# Editing a minibinder against a CoA binding domain protein

The target is a CoA binding domain protein from Oxalobacter.

Target sequence: MIVKDEAGIKDILQKNHVVAIVGFSTDENKGGHYVPKFLKEHGYQIVPVNPTISEGLGEKAYASLKDIPFPVDIVDCFRRAEAMPEIARDAVAIGAKVLWMQKGIESEEAAKIASDAGLKVVSDRCMLEQYTELFLK

Starting binder: GIDFANMTDDEVREYMSRIYDDGFDGKYTSEQMVAYLERLKAQAGGRNAEFDAVVDRMLDMYRREIAAANQ

Backbone model:
């Protein structure tokens, strides 16, 4: 189901804890770094997914979603739209509950793959901005 | 001029992390990234096992993206 309303976004943010960060970045100036840093500071367990590193923000990094040996609630994506269909298939395969495409990222194909499998889908929204708007203002 | 044979594991990760981040922010297709990474691997000539391991993980990622797009 594609989630666009405030109540649905709030529910996703309140009920989920483990957030895999696909496209995690070591560059502090990129959303793939400062958004998961914010999430970790606000009580989420972040799981960096980036094939080039062994750890990020003090957490073990994994090369792909399928390598994560524990359940993931939210697949939070910082990769370009071309990458999104494969990421969506992986999110379904590992039993994630939510596919979240960050600001500037939309893929109708990925949204359909995930929503057809019963995942909630959020597109073109920043988790940091949504959390701040809904809980910190 | 990159001296792939003498890169430390940390230098390899930093170098490849920049490629992962910088790259190719929508300018290049997954197919173009595969071609680029294959060329880098050839330049390294098998002389750095960590470099080969990281490049192979990136290649696997992009090849799966290509396969998924064709399904």
């Amino acid at each position: 189901m594609i989630v666009k309303d405030e109540a649905g976004i709030k529910d996703i943010l309140q009920k989920n804890h483990v957030v895999a960060i696909v496209g995690f970045s070591t560059d502090e100036n990129k959303g793939g770094h400062y958004v998961p840093k914010f999430l970790k500071e606000h009580g989420y367990q972040i799981v960096p997914v980036n094939p080039t590193i062994s750890e990020g923000l003090g957490e073990k990094a994994y090369a792909s979603l399928k390598d994560i040996p524990f359940p993931v609630d939210i697949v939070d994506c910082f990769r370009r739209a071309e990458a999104m269909p494969e990421i969506a298939r992986d999110a379904v395969a590992i039993g994630a509950k939510v596919l979240w495409m960050q600001k500037g990222i939309e893929s109708e194909e990925a949204a359909k793959i995930a929503s057809d499998a019963g995942l909630k889908v959020v597109s073109d929204r920043c988790m940091l901005e949504q959390y701040t708007e809904l809980f910190l203002k | 001029g990159i001296d792939f044979a003498n890169m430390t594991d940390d230098e390899v990760r930093e170098y490849m992390s920049r490629i992962y981040d910088d790259g190719f922010d929508g300018k290049y297709t997954s197919e173009q990234m595969v071609a680029y990474l294959e060329r880098l691997k050839a330049q390294a000539g098998g002389r750095n096992a960590e470099f080969d391991a990281v490049v192979d993980r990136m290649l696997d990622m992009y090849r799966r993206e290509i396969a998924a797009a064709n399904q």

All structures and binding outcomes here are computed predictions, and none comes from an experiment.

## E65D and A68L

Can a candidate with E65D and A68L, in helix 3, out-bind its parent, the starting binder?

Result: No, it is predicted to fall far short. Binder E65 forms salt bridges with target R79 and R80, while the shorter aspartate reaches only R79. Leucine touches target E86 and R89 but loses alanine's backbone hydrogen bond to R89.

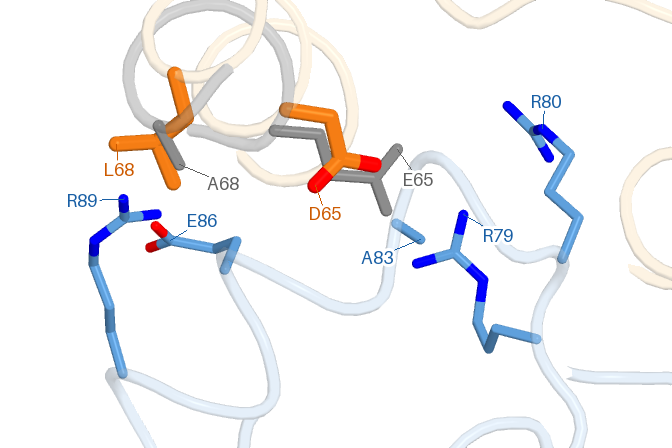
E65D and A68L near target R79, R80, A83, E86 and R89, with old side chains gray, new ones orange and target residues blue. Throughout, dashed lines are the polar contacts of just the one model drawn; the discussion ignores those that don't recur across predictions.

## Y20F and T29F

Do Y20F in helix 1 and T29F in the following loop make a tighter or looser binder?

Result: Much looser, by prediction. Binder Y20 hydrogen-bonds to the target's G23 backbone and nestles against N50, P51, T52 and R79. Phenylalanine lacks its hydroxyl, a plausible cost, but no reliable pose emerges, and the peripheral T29F may contribute.

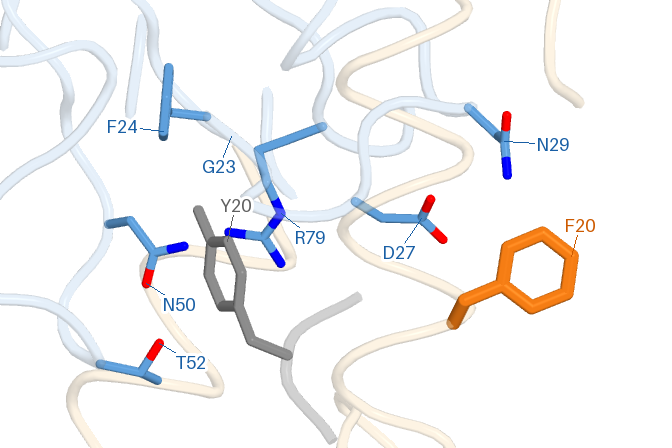
Y20F, overlaid on the parent's pose, near target G23, N50, T52 and R79.

## Y20R and R64Q

Is it true that Y20R with R64Q, in helix 3, weakens binding?

Result: Yes, predicted binding is far weaker. The edits remove the aromatic ring and the charge that pairs with target E86 and D90. The candidate's placement is uncertain, so its new contacts are unknown.

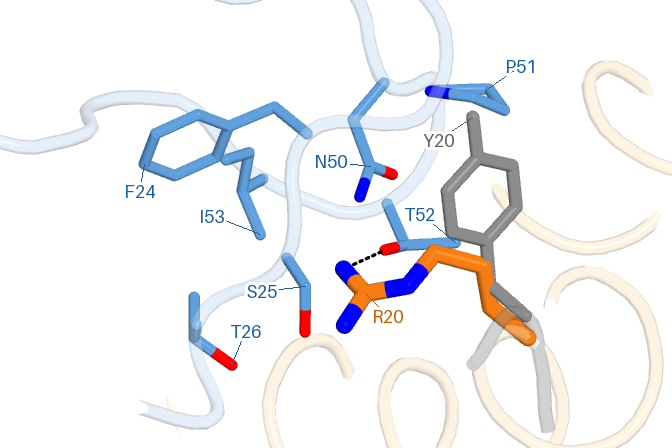
Y20R near target F24, N50, P51 and T52.

## M58W and M61Q

If we swap M58W and M61Q into helix 3, does the binder hold on differently?

Result: Yes, it loses much of its modelled hold. The methionines cover target P51, T52 and R79. Added bulk or polarity may spoil that fit, though no dependable pose shows how.

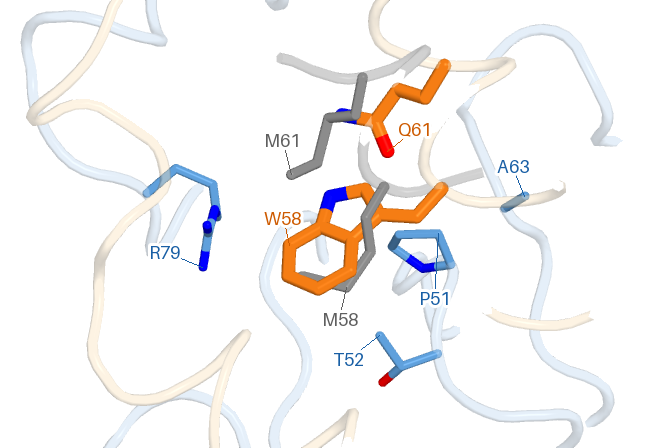
M58W and M61Q near target P51, T52, A63 and R79.

## R64F

Can the R64F candidate out-bind the parent?

Result: No, its predicted binding falls short. Phenylalanine still rests against target E86 but cannot form arginine's salt bridges with E86 and D90, suggesting that charge matters here.

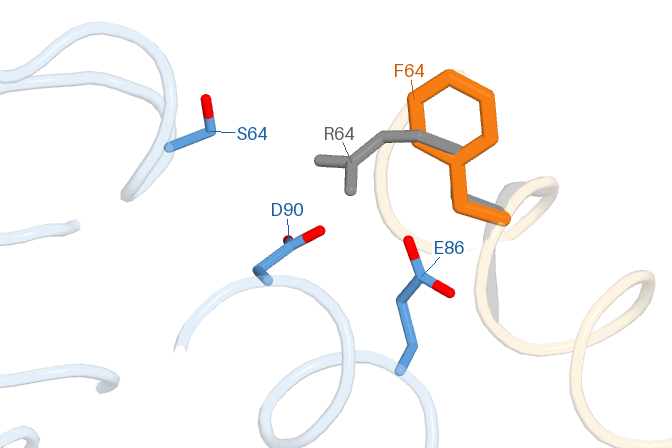
R64F near target S64, E86 and D90.

## Y20T and Y62Q

Is binding tighter or looser with Y20T and the helix 3 edit Y62Q?

Result: Much looser in the model, with no trustworthy pose. Binder Y62 only grazes target R79 and R80, so losing the binder's well-packed Y20 ring is the likelier cause, though neither edit is isolated.

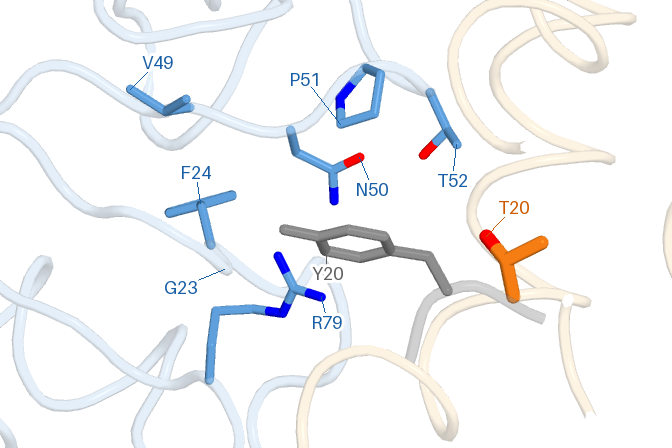
Y20T near target G23, N50, P51 and T52.

## E65R

Is it true that the E65R candidate binds more poorly than the parent?

Result: Yes, far more poorly, by prediction. Reversing the charge trades salt bridges with target R79 and R80 for ones with E86 and D90. The binder shifts and, despite gaining other contacts, loses its hydrogen bonds to target G23 and S25.

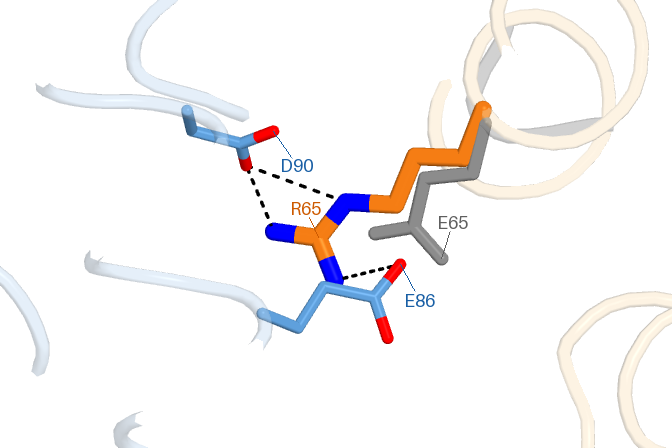
E65R near target E86 and D90, with the parent overlaid on the new pose.

## E65I

Does swapping in E65I change the binder's hold?

Result: Yes, its computed hold weakens. Isoleucine lies against target E82 and A83 but cannot pair with the arginines. New contacts from binder F24 and Y28 to target R79 and R80 apparently do not compensate.

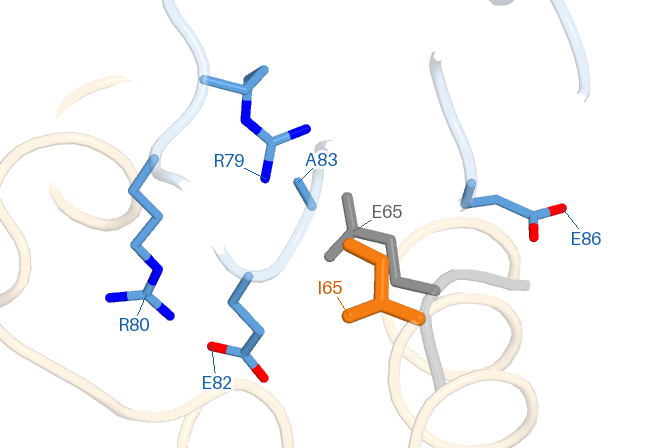
E65I near target R79, R80, E82 and A83.

## R57H

Can a candidate with R57H, in helix 3, out-bind the parent?

Result: No, it is predicted to bind less well. Arginine hydrogen-bonds to the target's P51 backbone. Histidine, probably too short to do so, touches target A63 instead.

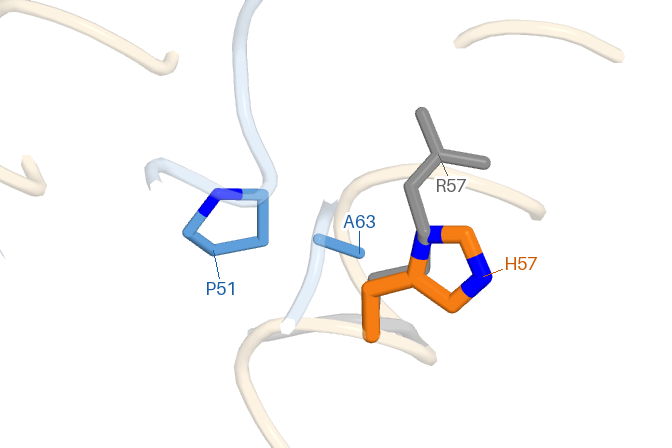
R57H near target P51 and A63.

## M16L and M61W

Do M16L, in helix 1, and M61W tighten or loosen binding?

Result: They greatly loosen predicted binding. Binder M16 contacts target T52, and binder M61 fits against target P51 and R79. Tryptophan may crowd that space, but the pose is unresolved and either edit could be responsible.

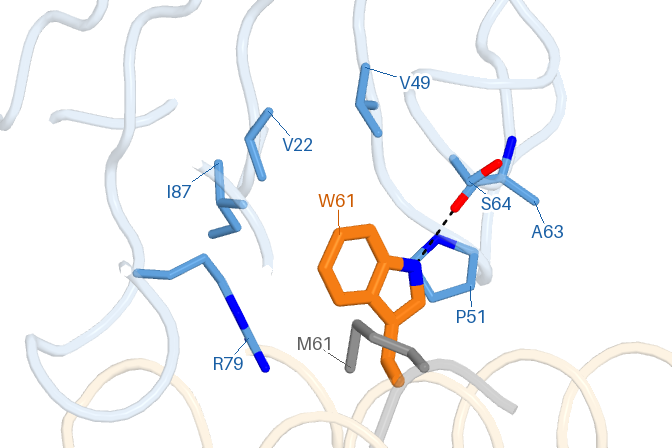
M61W near target V49, P51, R79 and I87.

## E65D

Is it true that E65D alone weakens binding?

Result: Yes, modelled affinity drops. Aspartate here bridges neither target arginine and only brushes A83 and E86, so glutamate's reach seems to matter alongside its charge. The larger loss with A68L suggests that leucine adds a cost in that pairing.

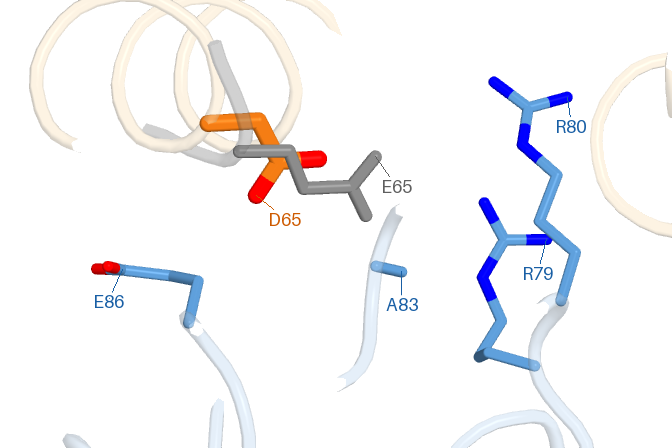
E65D near target R79, R80, A83 and E86.

## K27N

With K27N in the loop after helix 1, does the binder hold on differently?

Result: Yes, it is predicted to hold on better and becomes the parent. Neither residue contacts the target steadily, so the benefit looks indirect. Binder F24 takes over from Y20 against target R79, and the binder's Y28 backbone hydrogen-bonds to target R80.

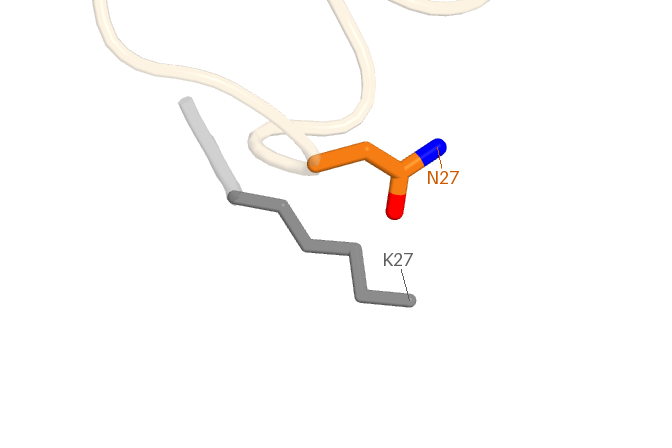
K27N, with no target residue close enough to draw.

## Y20S and R64Y

Can a candidate with Y20S and R64Y out-bind the new parent?

Result: No, it falls far short in the model. Serine gives up nearly all the ring's packing against target G23, N50, P51 and T52. Binder Y64 hydrogen-bonds to target K66, E86 and D90, but arginine's salt bridges are gone. Both losses may count.

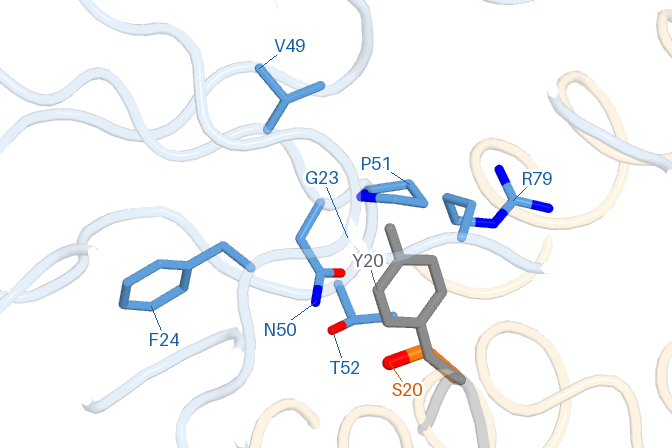
Y20S near target G23, N50, P51 and T52.

## T29E and R57G

Is a candidate with T29E and R57G a tighter or looser binder?

Result: Far looser, as computed. Glutamate replaces a glancing contact with a negative charge near target E82, while glycine forfeits the hydrogen bond to target P51 and may destabilize helix 3. Their effects are not separated.

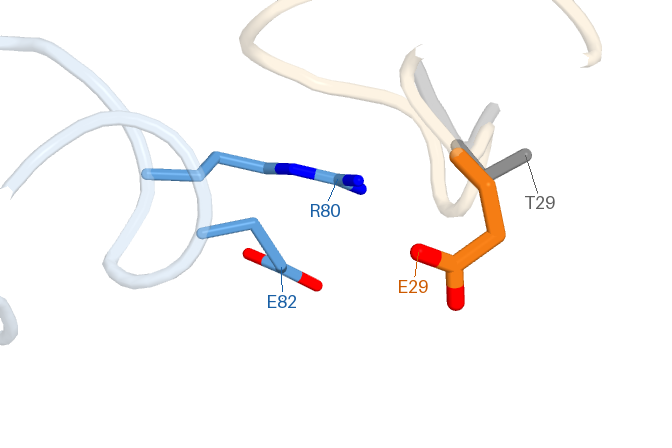
T29E near target R80 and E82.

## M16T

Is it true that the M16T candidate binds more poorly than the parent?

Result: No, it is predicted to bind more strongly, and M16T is carried forward. The smaller threonine still touches target T52. Binder N27 replaces S30 in hydrogen-bonding to target R80, but these contacts do not clearly explain the gain.

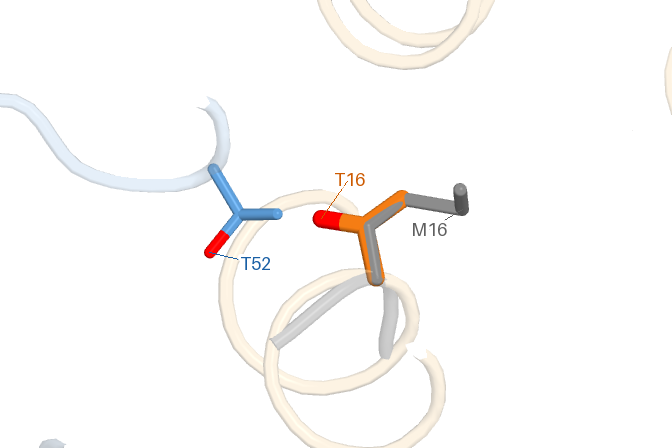
M16T beside target T52.

## Y28H

Does the loop edit Y28H change the binder's hold?

Result: Yes, its predicted hold slackens. In this parent, tyrosine only skims target R80 and E82. Histidine's backbone hydrogen-bonds to target R80, which also switches from binder N27 back to S30. The net loss has no obvious explanation in these contacts.

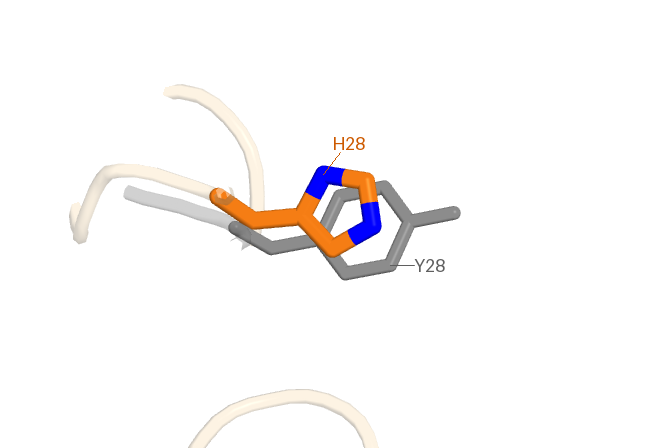
Y28H, with no target residue drawn.

## F4Y

Can a candidate with F4Y, in the N-terminal loop, out-bind the parent?

Result: No, the prediction is roughly a tie, and the parent stays. Neither ring makes lasting contact with the target.

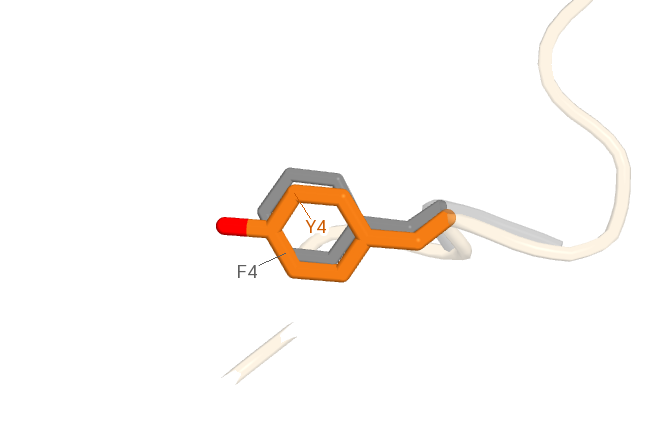
F4Y, with no target residue close enough to draw.

## V54R

Does V54R, in helix 3, make binding tighter or looser?

Result: Much looser, by prediction. Arginine keeps valine's contact with target T52 and adds a hydrogen bond to its backbone, while binder N27 loses its bond to target R80. A long, charged side chain may fit poorly here, though the local contacts do not show why.

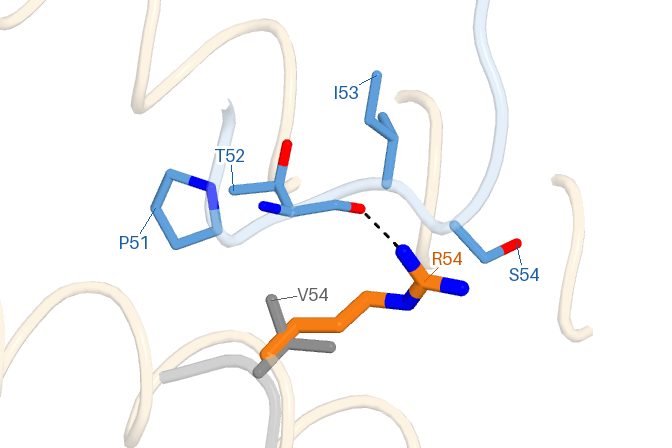
V54R near target P51, T52, I53 and S54.

## G26K and S30D

Is it true that G26K in helix 1 with S30D in helix 2 weakens binding?

Result: No, predicted binding strengthens, and both edits are kept. Like glycine, lysine has no steady target partner. Aspartate retains serine's backbone hydrogen bond to target E82 and packs against it despite their like charges. Binder F24, D25 and E65 gain contacts with target I105, K30 and E86, respectively, which may explain the benefit. Neither edit can be credited alone.

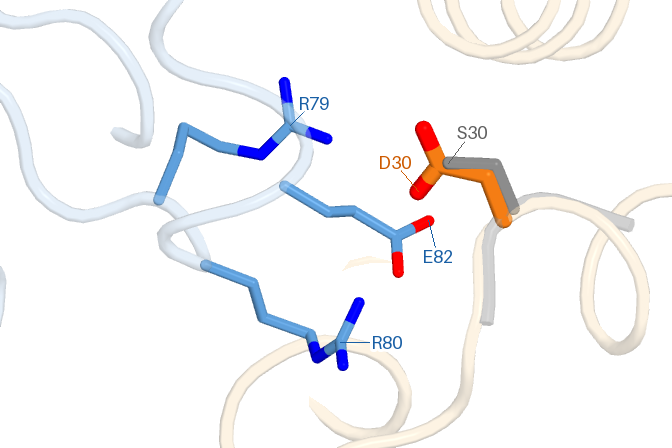
S30D near target R79, R80 and E82.

## What this target wants from a binder

The best design combines M16T, G26K, K27N and S30D, and is predicted to bind far better than the start.

Final binder: GIDFANMTDDEVREYTSRIYDDGFDKNYTDEQMVAYLERLKAQAGGRNAEFDAVVDRMLDMYRREIAAANQ

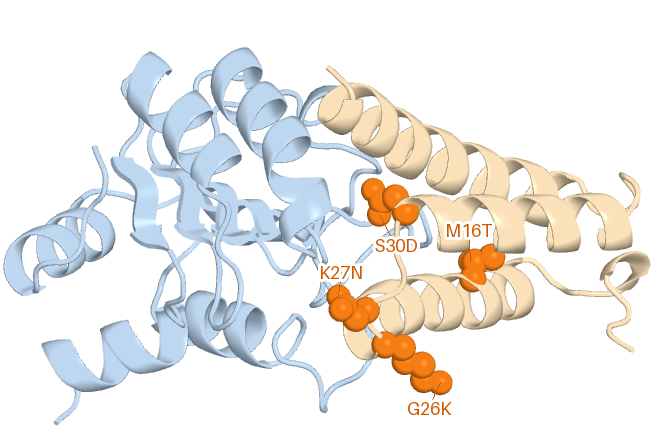
The final complex, with the target pale blue, the binder pale orange and the edited side chains as orange spheres.

The predictions favor a binder that surrounds target P51 and T52 with Y20, a compact V54 and the flexible, hydrophobic M58 and M61, although the evidence for Y20 and both methionines comes from paired edits. Threonine is preferred to methionine at position 16. Binder Y20 and R57 supply hydrogen bonds to the target backbone, and the binder's F24 ring covers target F78, R79, R80 and I105.

They also favor long, complementary charges: binder R64 facing target E86 and D90, and binder E65 facing target R79. They disfavor shortening, neutralizing or reversing binder E65, putting arginine at 54, and putting histidine at 28 or 57. The predicted gains come from leaving the central contacts intact and adjusting their edges, at position 16 and around the loop between the first two helices.